# Shaping a minibinder for nicotinamide N-methyltransferase

The target is nicotinamide N-methyltransferase.

Target sequence: MESGFTSKDEYLRHFNPRDYLEKYYNFGSKPSAENQILKHLLKNLFKIFCLGGVKGDLLIDIGSGPTIYQLLSACESFKEIIATDYTDQNLQELEKWLRKEPGAFDWSPVVTYVCDLEGNRVKGPEKEEKLRRAVRQEPGQPAQARGLPGGRGRAEEQ

Starting binder: MKYELFMIERVNGRTRYLFKVTYGDDVSFALIQADSLEEAIEKLEEFLEKYPDVGGVFVQIND

Here is the predicted structure of the unmutated complex.
């Protein structure tokens, strides 16, 4: 009581990916500094991946966090994307979106903006499906992954 | 295998480093969140050491 040991509660709340997403990536409702920064980033990623010749068969995203915005233009330039993060909470939030689970963060405003940047060659739902098909959360192999198919390469633990 | 820094991006207190990674004739890219270039290189090298056959994944997942 007087020791104030609710510090375990503080400890558990320090990595809340959903609060982070809501704070920084609640895109499209009102102008904000966070939205302007995100738009700048999305334009740069579009320039790098769609215009700049950064392409190949594999992109590895190390420390992806719970976000997918960094991959939206990349999925036009890479056949496979491996997204890794060391925290379970980030991986779980990303997995919700990848699997279309209830309560997943709504990225559709960001996806629409990126589709606009890319000239609307595909619509938002198609873009989301393309990204979901490209992303794996590990190089794959022995399918201990959370229901995602394993790849043909060597499996690795995270 | 070789890697070279291609781009640095800093957003909302997070920094990302884009590396071009070359395996013989094959080219991949790695996007790495880290607090410094030194940490980004460490994370990249740790990943490549843990997954030495990443280049082979290209061949088997060819869509």
């Amino acid at each position: 009581m007087e020791s104030g040991f609710t510090s375990k509660d503080e400890y558990l709340r320090h990595f809340n990916p959903r609060d982070y997403l809501e704070k920084y990536y609640n895109f499209g409702s009102k102008p904000s500094a966070e939205n302007q920064i995100l738009k700048h980033l999305l334009k740069n990623l579009f320039k790098i991946f769609c215009l700049g010749g950064v392409k190949g068969d594999l992109l590895i995203d190390i420390g992806s966090g719970p976000t997918i915005y960094q991959l939206l233009s990349a999925c036009e330039s890479f056949k496979e994307i491996i997204a890794t993060d060391y925290t379970d909470q980030n991986l779980q939030e990303l997995e919700k979106w990848l699997r279309k689970e209830p309560g997943a963060f709504d990225w559709s405003p960001v996806v629409t903006y990126v589709c606009d940047l890319e000239g609307n060659r595909v619509k938002g739902p198609e873009k989301e499906e393309k990204l979901r098909r490209a992303v794996r959360q590990e190089p794959g192999q022995p399918a201990q992954a959370r229901g995602l198919p394993g790849g043909r390469g060597r499996a690795e633990e995270q | 295998m070789k890697y070279e820094l291609f781009m640095i991006e800093r957003v909302n207190g997070r920094t990302r480093y884009l590396f071009k990674v070359t395996y013989g004739d094959d080219v991949s890219f790695a996007l790495i969140q880290a607090d410094s270039l030194e940490e980004a290189i460490e994370k990249l090298e740790e990943f490549l050491e843990k997954y030495p056959d990443v280049g082979g994944v290209f061949v088997q997942i060819n869509d």

Every structure and effect described here is computed rather than measured.

## The binder's loops and second strand

What does the loop change Y51F do to the starting binder? The variant is predicted to bind worse, so the start remains the current lead. The ring loses its hydroxyl, but neither design can be placed reliably on the target, so contacts cannot explain the result.

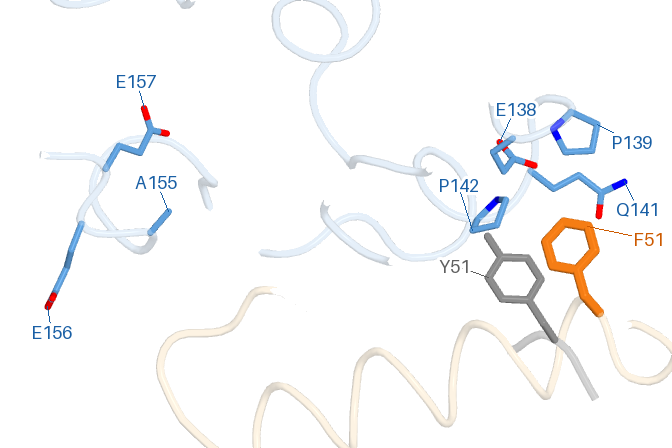
Y51F near target E138, P139 and Q141, with the old side chain gray, the new one orange and target residues blue. Dashes in these pictures mark polar contacts in a single prediction; some don't hold up in repeat predictions, and the text doesn't count them.

How do the conservative changes R14K in strand 2 and I32L in strand 3 fare together? They underperform in silico and are dropped. Charge and hydrophobic character are preserved, but the binding mode stays uncertain, and neither change can be blamed alone.

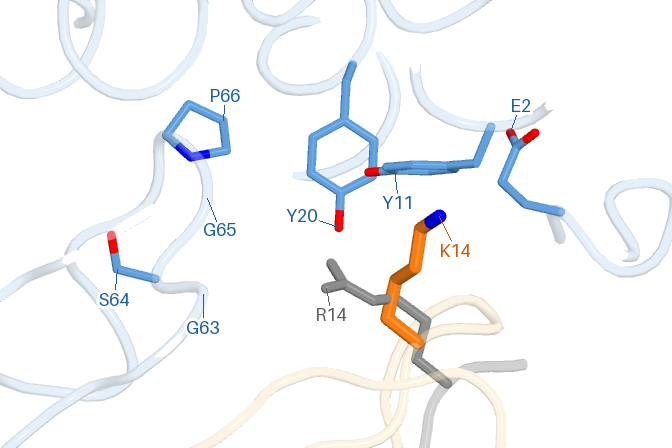
R14K with target Y11, Y20 and G63 to P66.

What follows from L18K, in strand 2? The modelled interaction gets weaker, and the leucine stays. A charged side chain may suit this position less than a hydrophobic one, though there is no dependable pose to support that inference.

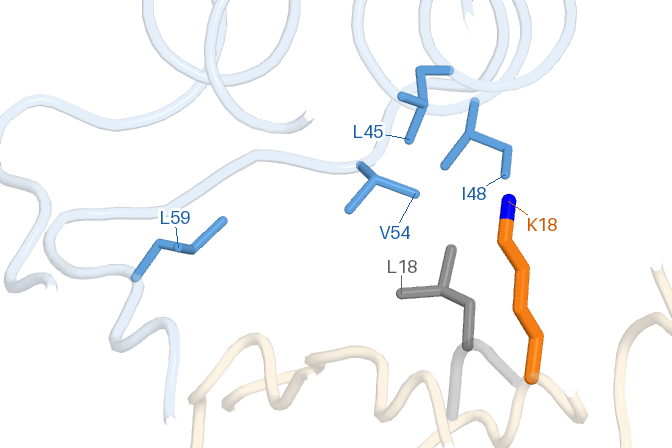
L18K with target L45, I48, V54 and L59.

Does the loop change V57L matter? It makes essentially no predicted difference and is not kept. The current lead has no trustworthy pose for comparison, and the slightly larger leucine finds no consistent partner on the target.

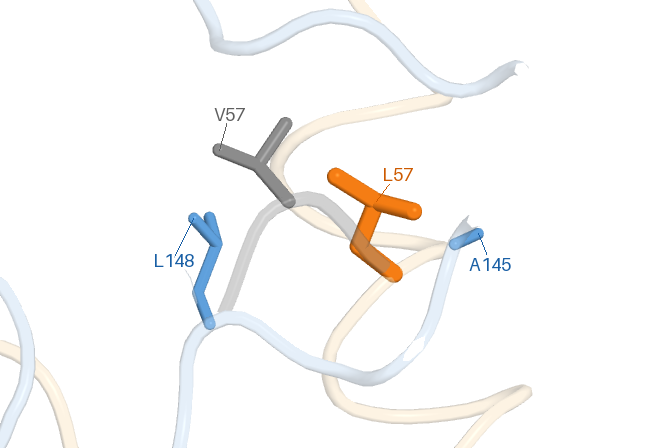
V57L near target A145 and L148, with the old binder laid onto the new pose.

What happens with another loop change, D53W? The variant is a better predicted binder and becomes the current lead. A small acid gives way to a large aromatic ring, yet W53 makes no lasting contact with the target, so the gain is unexplained.

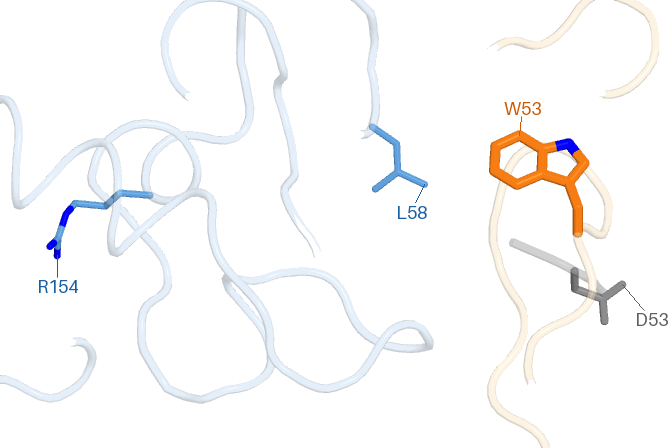
D53W with target L58 and R154.

## The paired strands and their surroundings

How does the current lead respond to F6L in strand 1 with I32V in strand 3? The modelled interaction gets stronger, and both changes carry forward. Binder F6 rests against target V54, whereas L6 only grazes it. Binder V32 keeps the isoleucine's contact with target I62, while binder F47 loses its contact with target I82. Smaller side chains may fit more comfortably, but the contacts show no clear gain, and the two effects cannot be separated.

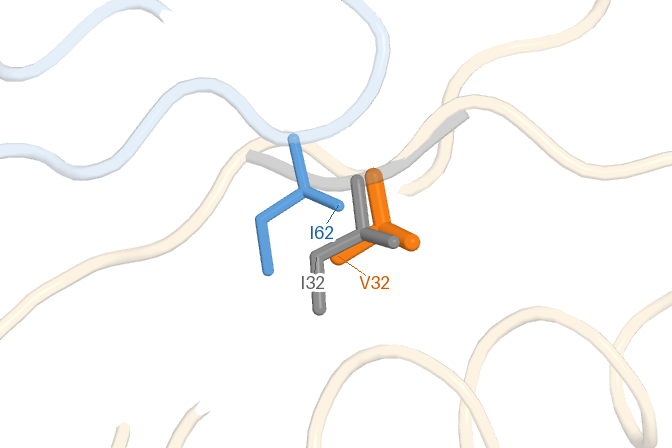
I32V beside target I62.

What does adding a hydroxyl through F29Y do in strand 3? It is predicted to be helpful and joins the current lead. Either ring lies against target V54 and F78, and either backbone hydrogen-bonds to that of target I60. Tyrosine may suit a partly exposed site, although the unchanged contacts do not establish why it does better.

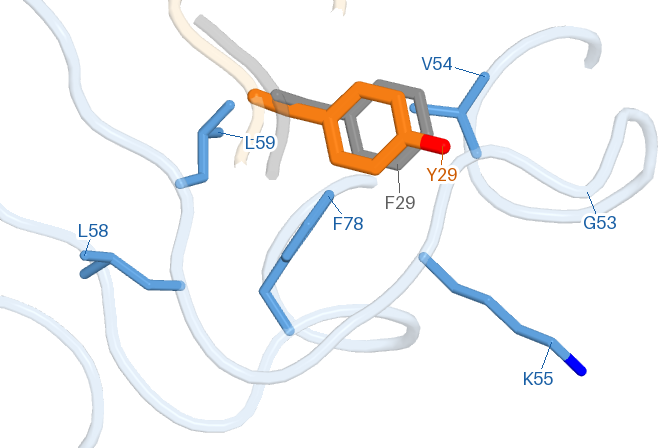
F29Y with target V54, F78 and their neighbors.

Does the loop change I61F alter the picture? It is predicted to be harmless but brings no benefit, so the current lead stands. Neither the branched side chain nor the aromatic one engages the target consistently.

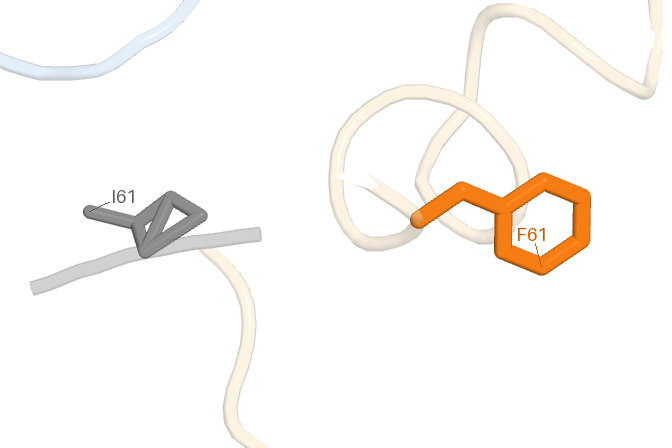
I61F, with the old binder laid onto the new pose and no target residue close enough to draw.

What comes of combining V32Y in strand 3 with F47A in the helix? The variant is predicted to bind far worse and is discarded. In the current lead, binder V32 meets target I62, and binder F47 covers target I60, I62, T84 and P139. The variant has no reliable placement. Alanine may leave that largely hydrophobic patch uncovered, tyrosine may crowd it, or both.

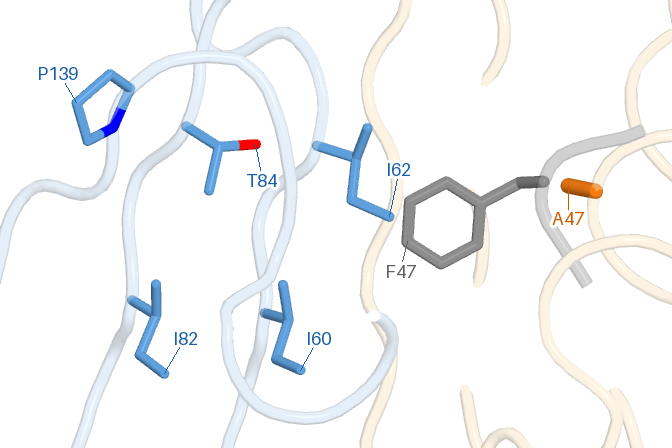
F47A with target I60, I62, I82, T84 and P139.

How does Y29E perform in strand 3? It makes a much poorer predicted binder, so the tyrosine stays. Binder Y29 contacts target V54 and F78 and pairs its backbone with target I60, whereas the glutamate variant cannot be positioned with confidence. Since phenylalanine and tyrosine both sit against this nonpolar patch, it probably favors a ring over a charge.

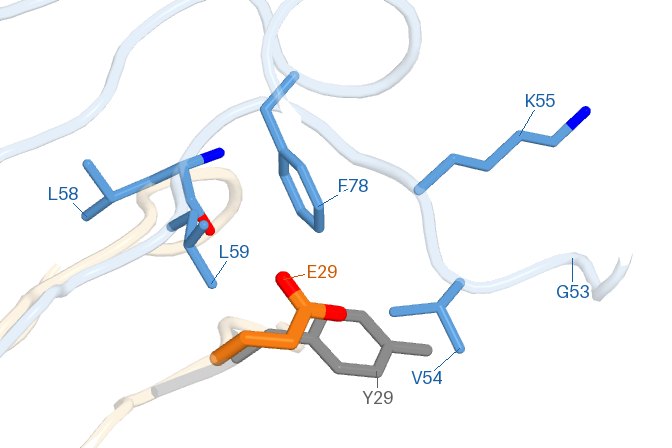
Y29E near target V54 and F78, with the variant laid onto the earlier design's pose.

What is the joint effect of M7L, L18V and Q33E, across the three strands, and N62H in a loop? The modelled interaction gets much weaker, and none is kept. Beforehand, binder M7 brushes target L45 and I48, and binder L18 lightly meets target I48, V54 and L59. Binder Q33 pairs its backbone with target I62 and lies against G63, while binder N62 has no regular partner. Afterwards the pose is uncertain. Altered hydrophobic shapes or the new negative charge could be responsible, but this round isolates neither.

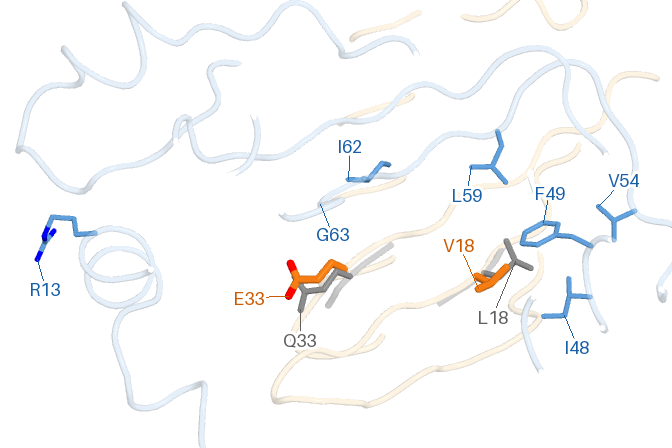
Q33E and L18V with target I48, F49, V54, L59, I62 and G63.

## The face toward the target's helices

Where do V11A in strand 1, S28A in strand 3, and the loop changes F58R and N62F take the design? It is predicted to bind far better, and all four enter the current lead. Binder V11 touches target I37 and L41, while A11 retains only L41. Binder position 28 loses a faint contact with target L58, binder position 58 leaves target G140, and binder position 62 remains unengaged.

The pose also shifts, separating binder F47 from target P139 and breaking a hydrogen bond from binder W53 to the backbone of target G140. These losses do not explain the gain. The binder may sit better overall, but no single change can take the credit.

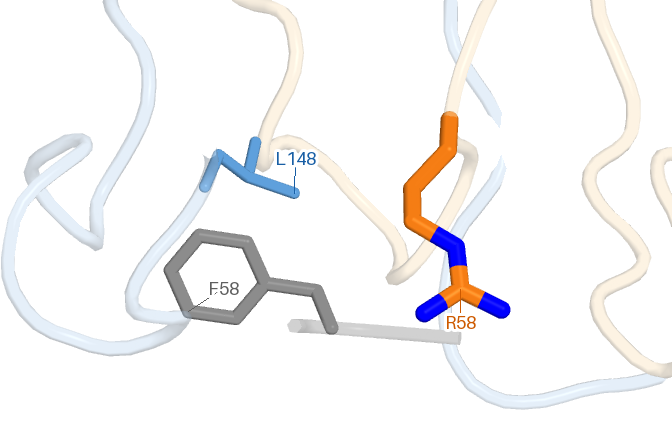
F58R near target L148, with the old binder laid onto the new pose.

What does E9V do in strand 1? It is predicted to be very harmful, and the glutamate stays. Binder E9 lies against target L41 and Y69 and hydrogen-bonds to Y69, whereas valine keeps only L41. Elsewhere, binder L31 loses target L59, and binder V54 gains target I82. The likely cost is that a short, nonpolar side chain neither reaches the tyrosine nor accepts its hydrogen bond.

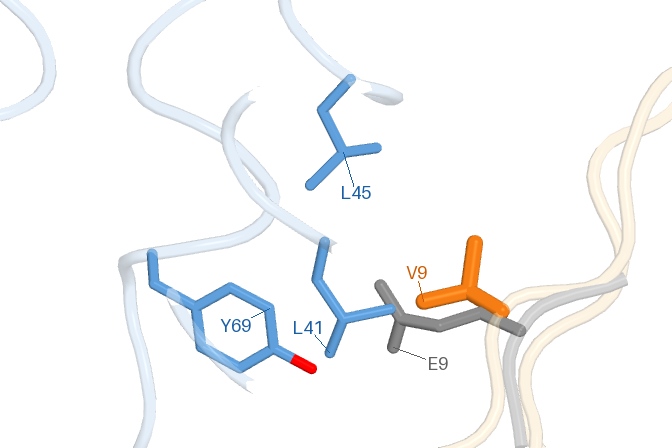
E9V with target L41, L45 and Y69.

## The strand ends and the loops

How does Q33K, in strand 3, compare with the current lead? It underperforms in silico and is set aside. Like glutamine, lysine pairs its backbone with target I62 and touches G63. However, the binder moves: its E9 loses both packing and hydrogen bonding with target Y69, and its N12 backbone no longer bonds to target Y20. Binder F47 regains target P139. The penalty therefore seems to arise away from the changed residue.

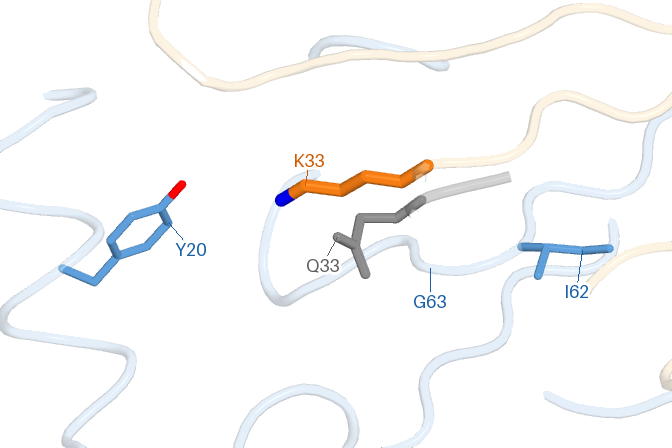
Q33K with target Y20, I62 and G63.

What results from R14L and R16H in strand 2, L31M in strand 3 and R58A in a loop? The variant is a far poorer predicted binder, so the current lead holds. Binder R14 rests on target Y20, which leucine only skims. Binder R16 hydrogen-bonds to target T67 and the S64 backbone and touches Q70, whereas histidine merely grazes G63 and Y69. Binder M31 preserves the backbone pairing with target I60 and I62 but trades L59, D61 and Q70 for F49. Binder position 58 has no steady partner either way.

As the pose shifts, binder E9 stops packing against target Y69 and binder N12 loses its bond to target Y20, while binder F47 and W53 return to target P139 and G140. Losing arginine's reach and hydrogen bonds plausibly matters, though no change is tested alone.

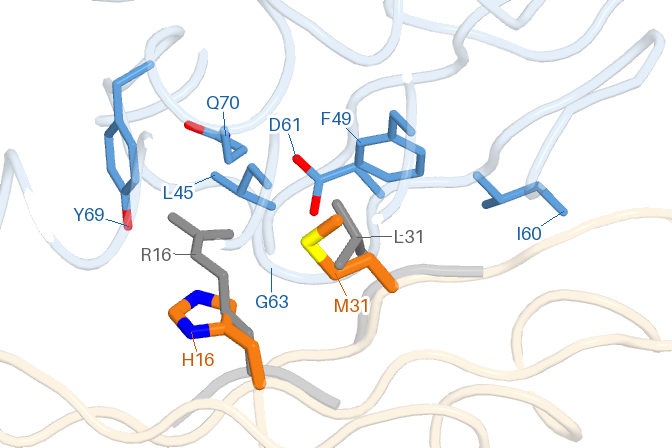
L31M and R16H with target F49, I60, D61, G63, Y69 and Q70.

Does the loop change I61F behave differently in the present background? Predicted binding again stays about the same, and the isoleucine is retained. As before, neither side chain settles against the target, which probably explains the indifference.

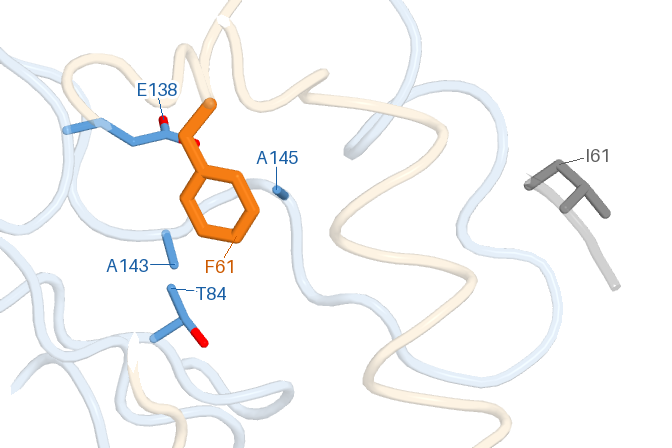
I61F near target T84, E138, A143 and A145, with the old binder laid onto the new pose.

## The whole interface

The best design carries F6L, V11A, S28A, F29Y, I32V, D53W, F58R and N62F. It is predicted to bind far better than the start, with a confidently modelled interface.

Final binder: MKYELLMIERANGRTRYLFKVTYGDDVAYALVQADSLEEAIEKLEEFLEKYPWVGGVRVQIFD

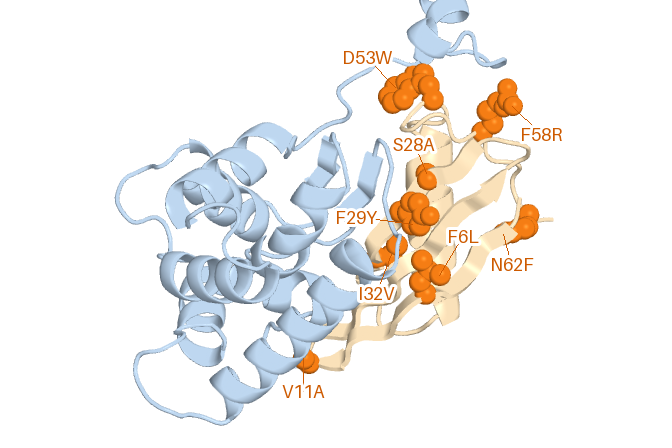
The final complex, with the target pale blue, the binder pale orange and side chains that differ from the start as orange spheres.

The predictions favor a binder strand whose backbone, at positions 29, 31 and 33, pairs with target I60 and I62. Hydrophobic side chains surround this pairing: an aromatic ring at 29, preferably tyrosine, against target V54 and F78, leucine at 31 against target L59, and compact V32 with aromatic F47 over target I62. Binder M7, A11 and L18 cover the target's helical L41, L45, I48 and F49.

They also favor polar side chains that reach specific partners: binder E9 to target Y69, binder N12 to target Y24 and Y25, binder R14 to target Y20, and binder R16 to target S64 and T67.

The single changes they most disfavor are an acid at binder position 29 and valine at 9, followed by lysine at 18 or 33 and phenylalanine at 51. They also argue against enlarging position 32 while removing the ring at 47, and against the combinations tried that replace several contacting strand residues at once.